# Nanobody substitutions against holo-[acyl-carrier-protein] synthase

The target is bacterial holo-[acyl-carrier-protein] synthase.

Target sequence: MIVGLGIDLVEIERIRRAMKNPRFVYRILTDSERALCTTPARVAGRWAAKEAVYKAVGLPLCWHDIEILQDHLGAPRVQIHSHQYDGKRLRLQVSITHERSHAAAVATLERVVMQVPTVS

Starting nanobody sequence: QLQLQESGPGLVKPSETLSLTCTVSGGSILDSDDDWGWIRQPPGKGLEWIGHIISKEMARYNPSLENRVTISVDTSKNQFSLKLSSVTAADTAVYYCARSPGIRGYFDHRGQGTLVTVSS

All structures and outcomes described here are computed rather than measured.

## Round 1: Asp35→Gly, Met58→Val

With Asp35→Gly in the binder's CDR1 loop and Met58→Val in CDR2, computed binding goes down sharply. In the starting design, Asp35 forms a salt bridge with target Arg27, while Met58 rests against target Arg14, Ile15, Phe24 and Trp47. Glycine removes the charge and valine shortens the hydrophobic reach. Either could matter, but the variant cannot be placed reliably on the target. The starting design remains the running best.

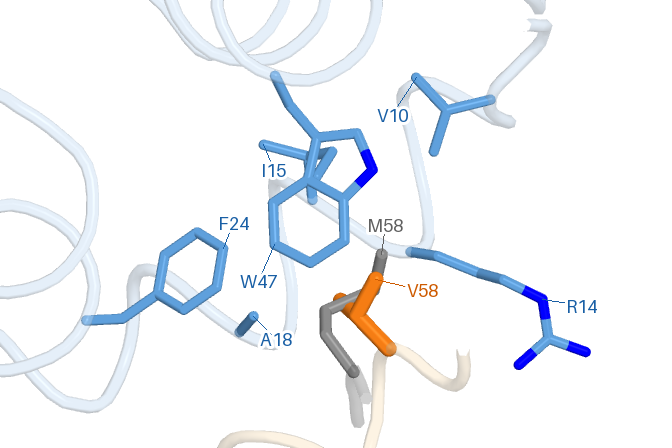
Met58→Val is shown near target Ile15, Phe24 and Trp47, with the old side chain gray, the new one orange and target residues blue. These views use one predicted model apiece and draw its polar contacts as dashes; the description keeps to bonds found in a majority of the models.

## Round 2: Met58→Trp, Arg60→Ser

The pair Met58→Trp and Arg60→Ser is far inferior to the running best by the score. Binder Arg60, in CDR2, forms a salt bridge with target Glu51, lies against target Tyr54 and Trp63, and hydrogen-bonds to the backbone of target Leu61. Serine lacks the length and charge for this role, and tryptophan may crowd methionine's site. The new binding geometry is uncertain.

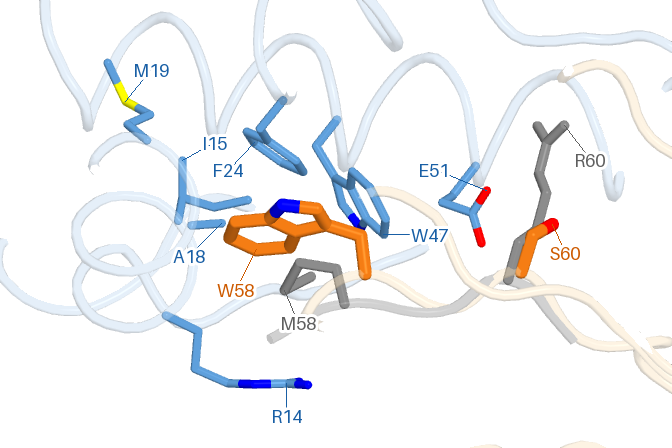
Met58→Trp and Arg60→Ser are overlaid on the earlier pose, near target Phe24, Trp47 and Glu51.

## Round 3: Asp33→Pro, Arg104→Lys

After Asp33→Pro in CDR1 and Arg104→Lys in CDR3, computed binding goes down. Asp33 pairs with target Arg23, while Arg104 contacts target Pro60 and hydrogen-bonds to target Tyr54 and the Leu59 backbone. Proline removes a charge and constrains the loop, and lysine offers fewer hydrogen bond donors than arginine. Without a dependable pose, both explanations are tentative.

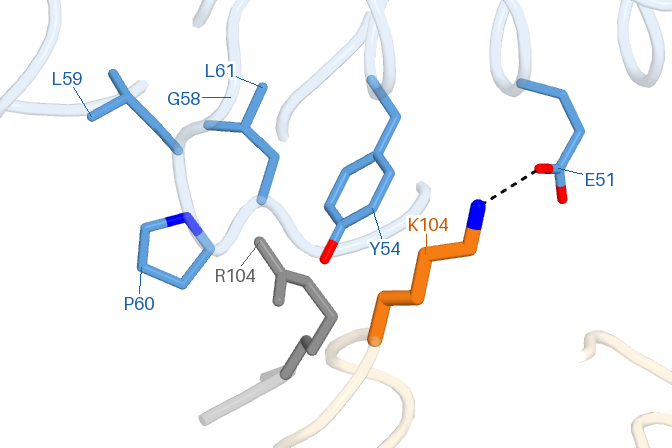
Arg104→Lys appears beside target Tyr54, Leu59 and Pro60.

## Round 4: Gly102→Asp

Gly102→Asp, in CDR3, is superior by the score and gives a new running best. Glycine only grazes target Cys62, aspartate finds no lasting partner, and binder Arg104 loses its contact with target Pro60. The contacts do not explain the gain.

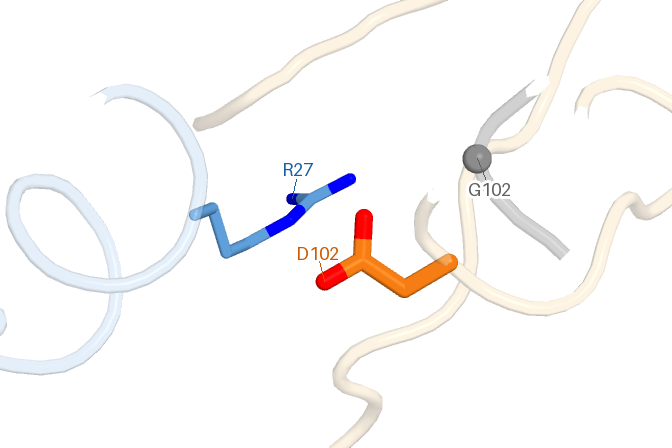
Gly102→Asp is shown with target Arg27.

## Round 5: Asp31→Trp, Asp33→Tyr, Asp34→Tyr

When CDR1 takes Asp31→Trp, Asp33→Tyr and Asp34→Tyr, computed binding goes down steeply. Asp33 forms a salt bridge with target Arg23, while Asp31 and Asp34 brush target Arg23 and Arg27, respectively. Replacing these acids with bulky aromatic rings probably spoils the charge match, although no trustworthy pose emerges.

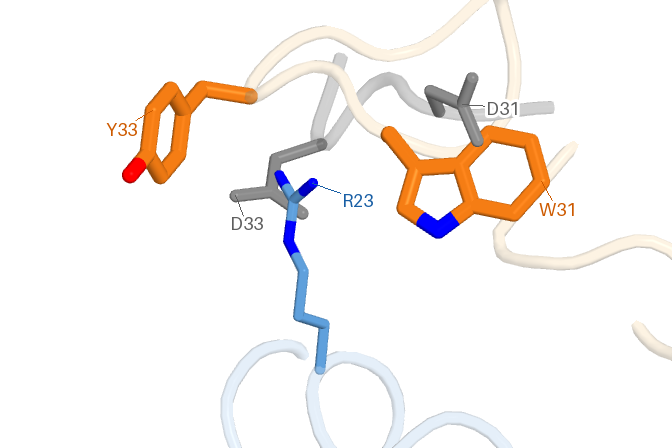
Asp31→Trp and Asp33→Tyr are drawn with target Arg23.

## Round 6: His52→Val, Lys56→Glu

With His52→Val and Lys56→Glu in CDR2, computed binding goes up, and both substitutions are carried forward. Neither position contacts the target consistently, before or after. A more negative loop may suit the target's arginine-rich surface, or the loop's shape may benefit, but the contacts do not settle the cause.

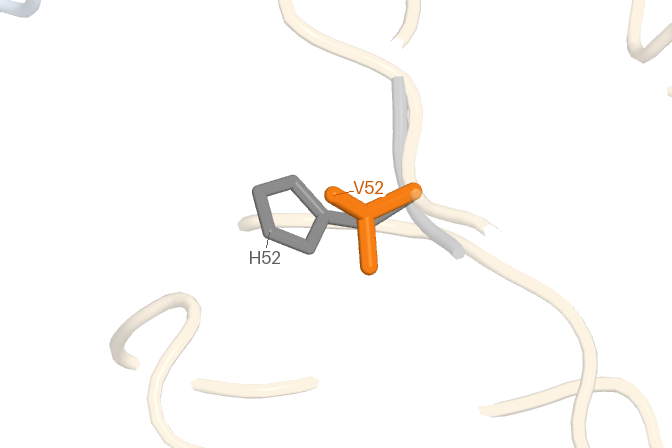
His52→Val is shown with no target residue close enough to draw.

## Round 7: Ser55→Trp, Arg60→Tyr

Ser55→Trp and Arg60→Tyr, both in CDR2, make a variant that is far inferior by the score. Ser55 lightly touches target Ala18 and Phe24, where tryptophan may lack room. Tyrosine cannot reproduce the salt bridge between Arg60 and target Glu51. The variant's placement is too uncertain to confirm either explanation.

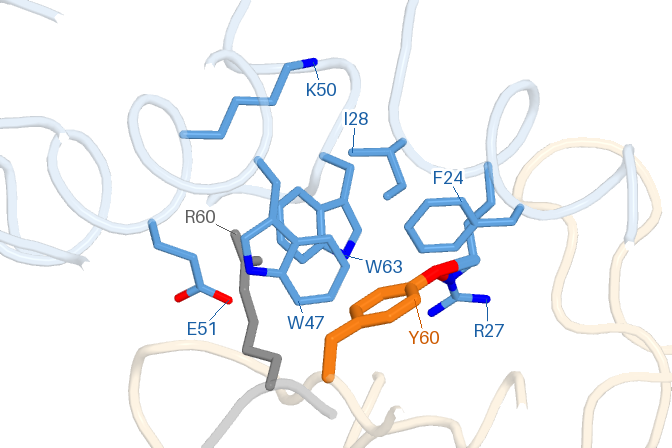
Arg60→Tyr appears with target Trp47, Glu51 and Trp63.

## Round 8: Asp35→Glu, Ser100→Gly, Tyr106→Arg

Asp35→Glu, Ser100→Gly and Tyr106→Arg are together superior by the score, and all enter the running best. The salt bridge from Asp35 to target Arg27 fades to a glancing contact, so that bridge appears dispensable here. CDR3 positions 100 and 106 have no stable target contact in either design, leaving the improvement unexplained.

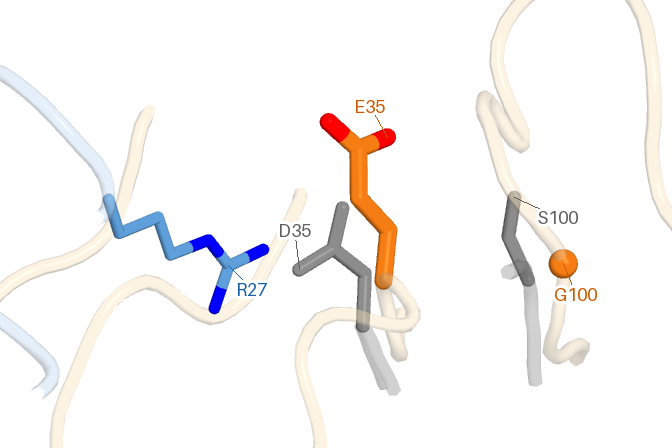
Asp35→Glu and Ser100→Gly are shown with target Arg27.

## Round 9: Ile54→Phe

With Ile54→Phe alone, computed binding goes down sharply. This CDR2 isoleucine nestles among target Phe24, Arg27, Trp47 and Trp63, and its backbone hydrogen-bonds to that arginine. Phenylalanine keeps the neighbors but loses the bond. Hydrogen bonds from binder Arg60 to target Leu61 and from binder Arg104 to target Tyr54 also disappear, although binder Asp102 gains contact with target Cys62. The larger ring probably shifts the surrounding interface out of alignment.

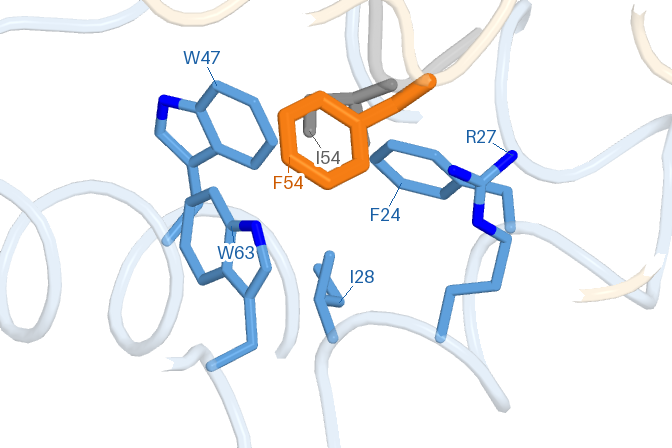
Ile54→Phe sits among target Phe24, Arg27, Trp47 and Trp63.

## Round 10: Asp102→Leu, Ile103→Leu

Following Asp102→Leu and Ile103→Leu in CDR3, computed binding goes up, and the running best takes both. Position 102 gives up a faint contact with target Cys62, while position 103, previously without a stable partner, now brushes target Pro60, Cys62 and Trp63. Binder Arg104 trades its hydrogen bond to target Tyr54 for a salt bridge with target Asp65. The benefit may come from this rearrangement, though neither substitution can be credited alone.

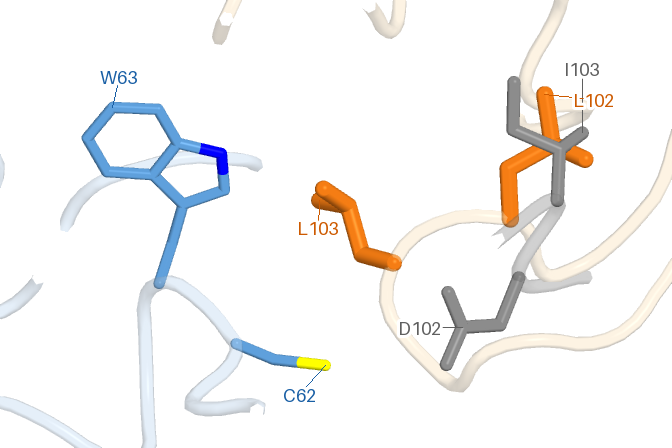
Asp102→Leu and Ile103→Leu appear near target Cys62 and Trp63, with the old binder overlaid on the new pose.

## Round 11: Ile54→Trp, Arg60→Lys

Combining Ile54→Trp with Arg60→Lys is far inferior by the score and yields no reliable pose. Tryptophan likely overfills isoleucine's site among target Phe24, Trp47 and Trp63. Lysine retains a positive charge for target Glu51 but lacks arginine's flat guanidinium group, which suits aromatic neighbors.

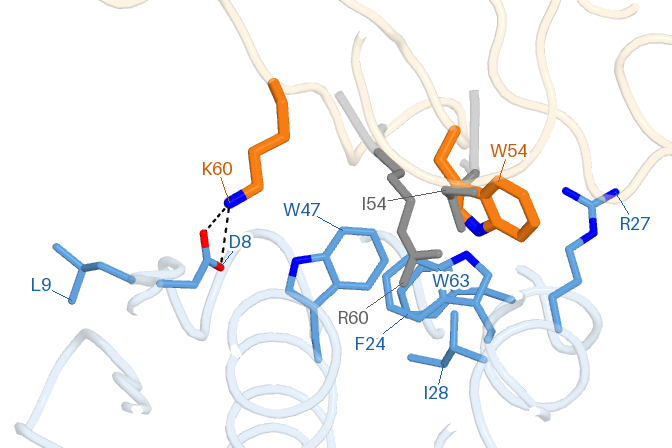
Ile54→Trp and Arg60→Lys are drawn with target Phe24, Trp47 and Trp63.

## Round 12: Glu57→Val, Met58→Gly

With Glu57→Val and Met58→Gly in CDR2, computed binding goes down by a wide margin. Glu57 forms a salt bridge with target Arg17 and hydrogen-bonds through its backbone to target Arg14. Valine cannot supply the charge, and glycine has no side chain to cover target Phe24 and Trp47 as Met58 does. Both losses plausibly contribute, but the variant's position is unresolved.

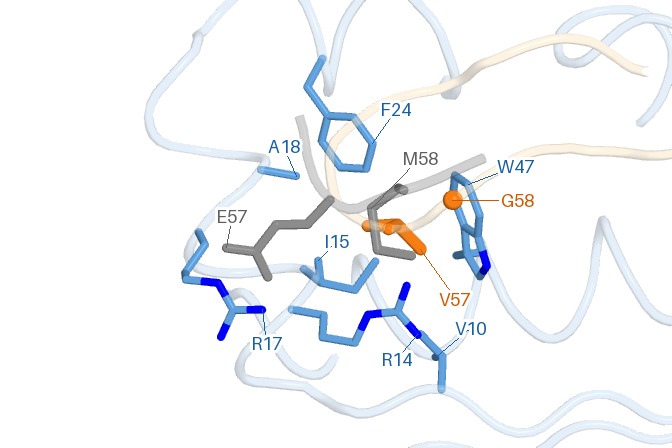
Glu57→Val and Met58→Gly appear with target Arg14, Arg17, Phe24 and Trp47.

## Round 13: Asp33→Gly, Ile54→Arg

The variant carrying Asp33→Gly and Ile54→Arg is far inferior by the score and docks differently. Position 33 exchanges its salt bridge with target Arg23 for a backbone hydrogen bond to target Trp63. Arg54 leaves target Phe24, Arg27 and Trp47 and engages target Glu51, Tyr54, Leu61 and Trp63, the partners of binder Arg60 in the running best. A charge is probably unwelcome in isoleucine's hydrophobic site, and the new contacts do not compensate.

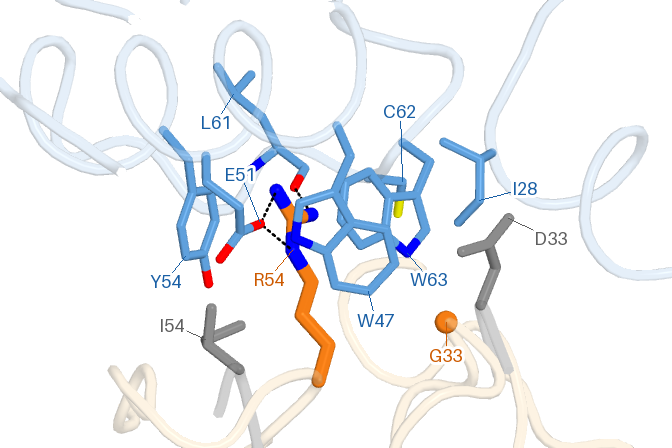
Ile54→Arg and Asp33→Gly appear near target Glu51, Tyr54 and Trp63, with the old binder overlaid on the new pose.

## Round 14: Arg60→Val

When Arg60→Val is the only substitution, computed binding goes down steeply. Valine touches target Trp47, Glu51 and Trp63 but makes neither the Glu51 salt bridge nor the hydrogen bond to target Leu61. Binder Arg104 leaves target Cys62 and Asp65 for Glu51 and Tyr54, and binder Trp49 gains a hydrogen bond to that tyrosine. These adjustments apparently cannot replace arginine at position 60.

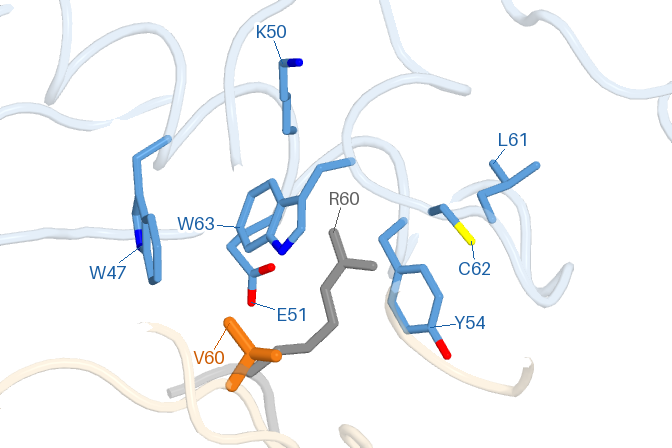
Arg60→Val is shown among target Trp47, Glu51, Tyr54 and Trp63.

## Round 15: Arg60→Asp

Arg60→Asp is far inferior by the score. A short acid replaces the long, basic partner of target Glu51, probably turning attraction into repulsion and giving up contact with target Tyr54 and Trp63. The complex cannot be modelled with confidence.

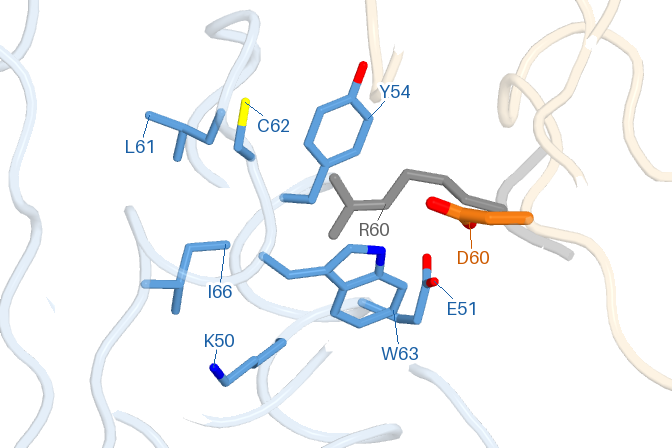
Arg60→Asp appears with target Glu51, Tyr54, Leu61 and Trp63.

## Round 16: Ser32→Gly, Arg60→Tyr

With Ser32→Gly and Arg60→Tyr, computed binding goes down greatly, and the pose is unreliable. Ser32 hydrogen-bonds to target Arg27 through its backbone, which glycine could still do, although it may loosen CDR1. Tyrosine's inability to form a salt bridge with target Glu51 is a plausible cause, but the pair does not isolate it.

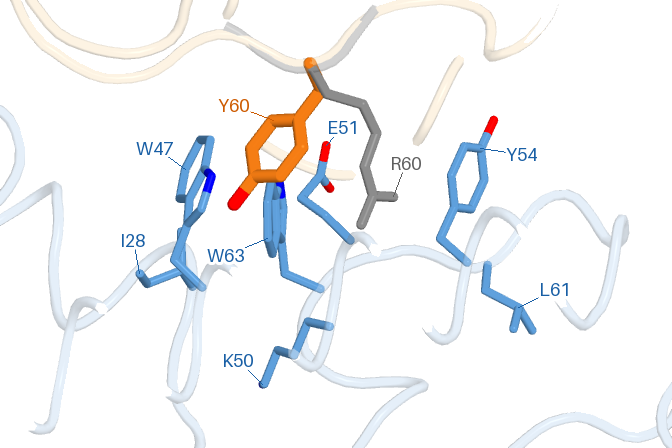
Arg60→Tyr is overlaid on the earlier pose, near target Glu51, Tyr54 and Trp63.

## Round 17: Met58→Ile, Arg60→Thr

Met58→Ile with Arg60→Thr is inferior by the score. Isoleucine preserves methionine's contacts with target Arg14, Phe24 and Trp47, and binder Glu57 gains contact with target Ala18. Threonine hydrogen-bonds to target Glu51 and touches target Trp63, but loses the salt bridge and the links to target Tyr54 and Leu61. This partial replacement may explain why the drop is milder than in other rounds that alter Arg60.

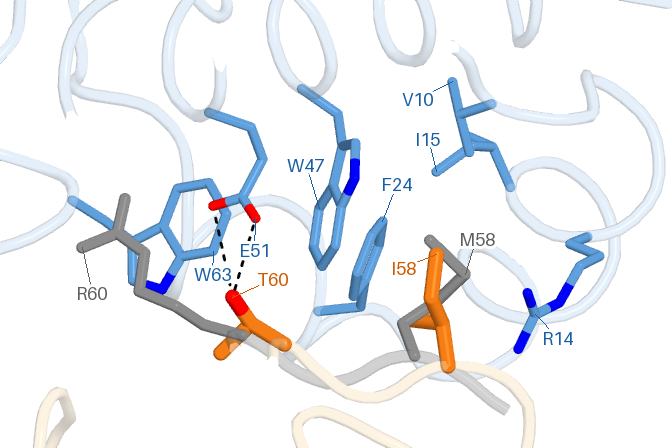
Met58→Ile and Arg60→Thr are drawn with target Phe24, Trp47, Glu51 and Trp63.

## Round 18: Ser32→Tyr, Asp33→Trp, Ile54→Leu

After Ser32→Tyr, Asp33→Trp and Ile54→Leu, computed binding goes down sharply. Tyr32 leans on target Asn21 and Arg23 instead of hydrogen-bonding to target Arg27. Trp33 touches target Arg23 without a salt bridge, and binder Asp31 loses its backbone hydrogen bond there. Leu54 keeps its backbone bond to target Arg27 and packing with target Trp47 and Trp63, but loses packing with Phe24 and Arg27. Lost polar interactions and a poorer hydrophobic fit may both contribute.

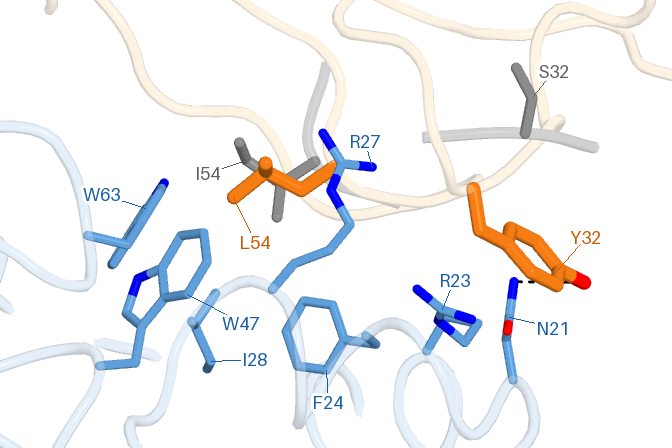
Ile54→Leu and Ser32→Tyr appear with target Asn21, Arg23, Phe24 and Arg27.

## Round 19: Asp33→Asn, Arg60→Asp

Asp33→Asn and Arg60→Asp give a design that is far inferior by the score, with no settled placement. Asparagine neutralizes the partner of target Arg23, and aspartate reverses the charge facing target Glu51. Round 15 shows that Arg60→Asp suffices for a large drop, so asparagine's effect remains unknown.

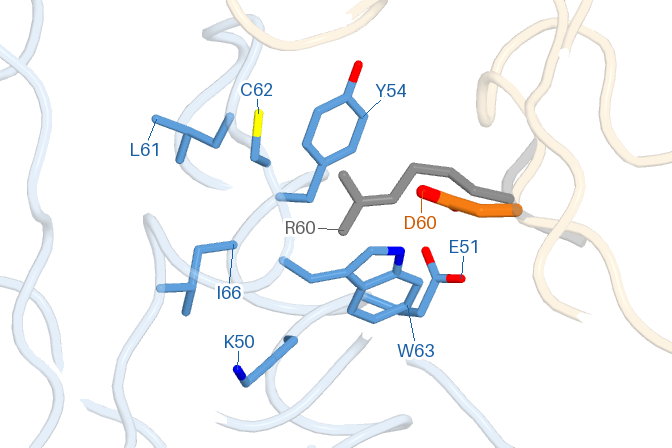
Arg60→Asp is shown with target Lys50, Glu51, Tyr54 and Trp63.

## The overall best design

The design from round 10 is the overall best and is far superior to the start by the score. It carries Asp35→Glu, His52→Val, Lys56→Glu, Ser100→Gly, Gly102→Leu (by way of aspartate), Ile103→Leu and Tyr106→Arg, and its interface is predicted with confidence.

Final sequence: QLQLQESGPGLVKPSETLSLTCTVSGGSILDSDDEWGWIRQPPGKGLEWIGVIISEEMARYNPSLENRVTISVDTSKNQFSLKLSSVTAADTAVYYCARGPLLRGRFDHRGQGTLVTVSS

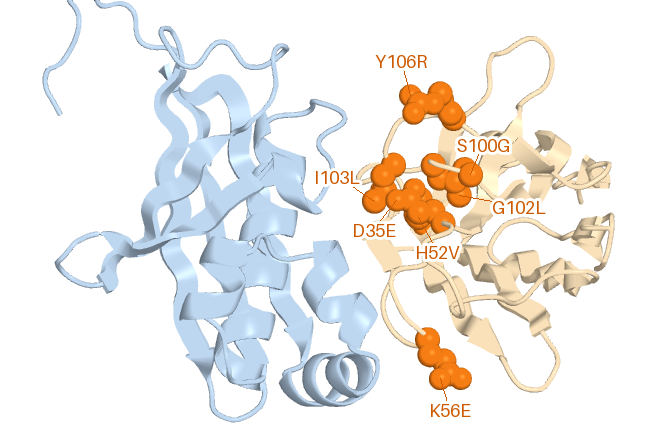
The final complex shows the target in pale blue, the binder in pale orange and side chains that differ from the start as orange spheres.

## What this target wants from a binder

The predictions favor an interface built around CDR2. Single substitutions give the clearest support to binder Ile54, a compact hydrophobic residue among target Phe24, Trp47 and Trp63, and binder Arg60, which combines a salt bridge to target Glu51 with aromatic packing and a hydrogen bond. Combined substitutions also suggest keeping a hydrophobic side chain such as methionine at binder position 58, and acids at 33 and 57 for target Arg23 and Arg17.

Around this core, binder Arg104 pairs with target Asp65, while the binder's framework residues Trp49, Pro63 and Glu66 meet the patch formed by target Tyr54 and Lys55. Favored substitutions lie mostly at positions with little direct contact, particularly in CDR3. The predictions favor varying those positions while avoiding aromatic or positively charged residues at 54, aromatic replacements for the CDR1 acids, and the loss of arginine at 60.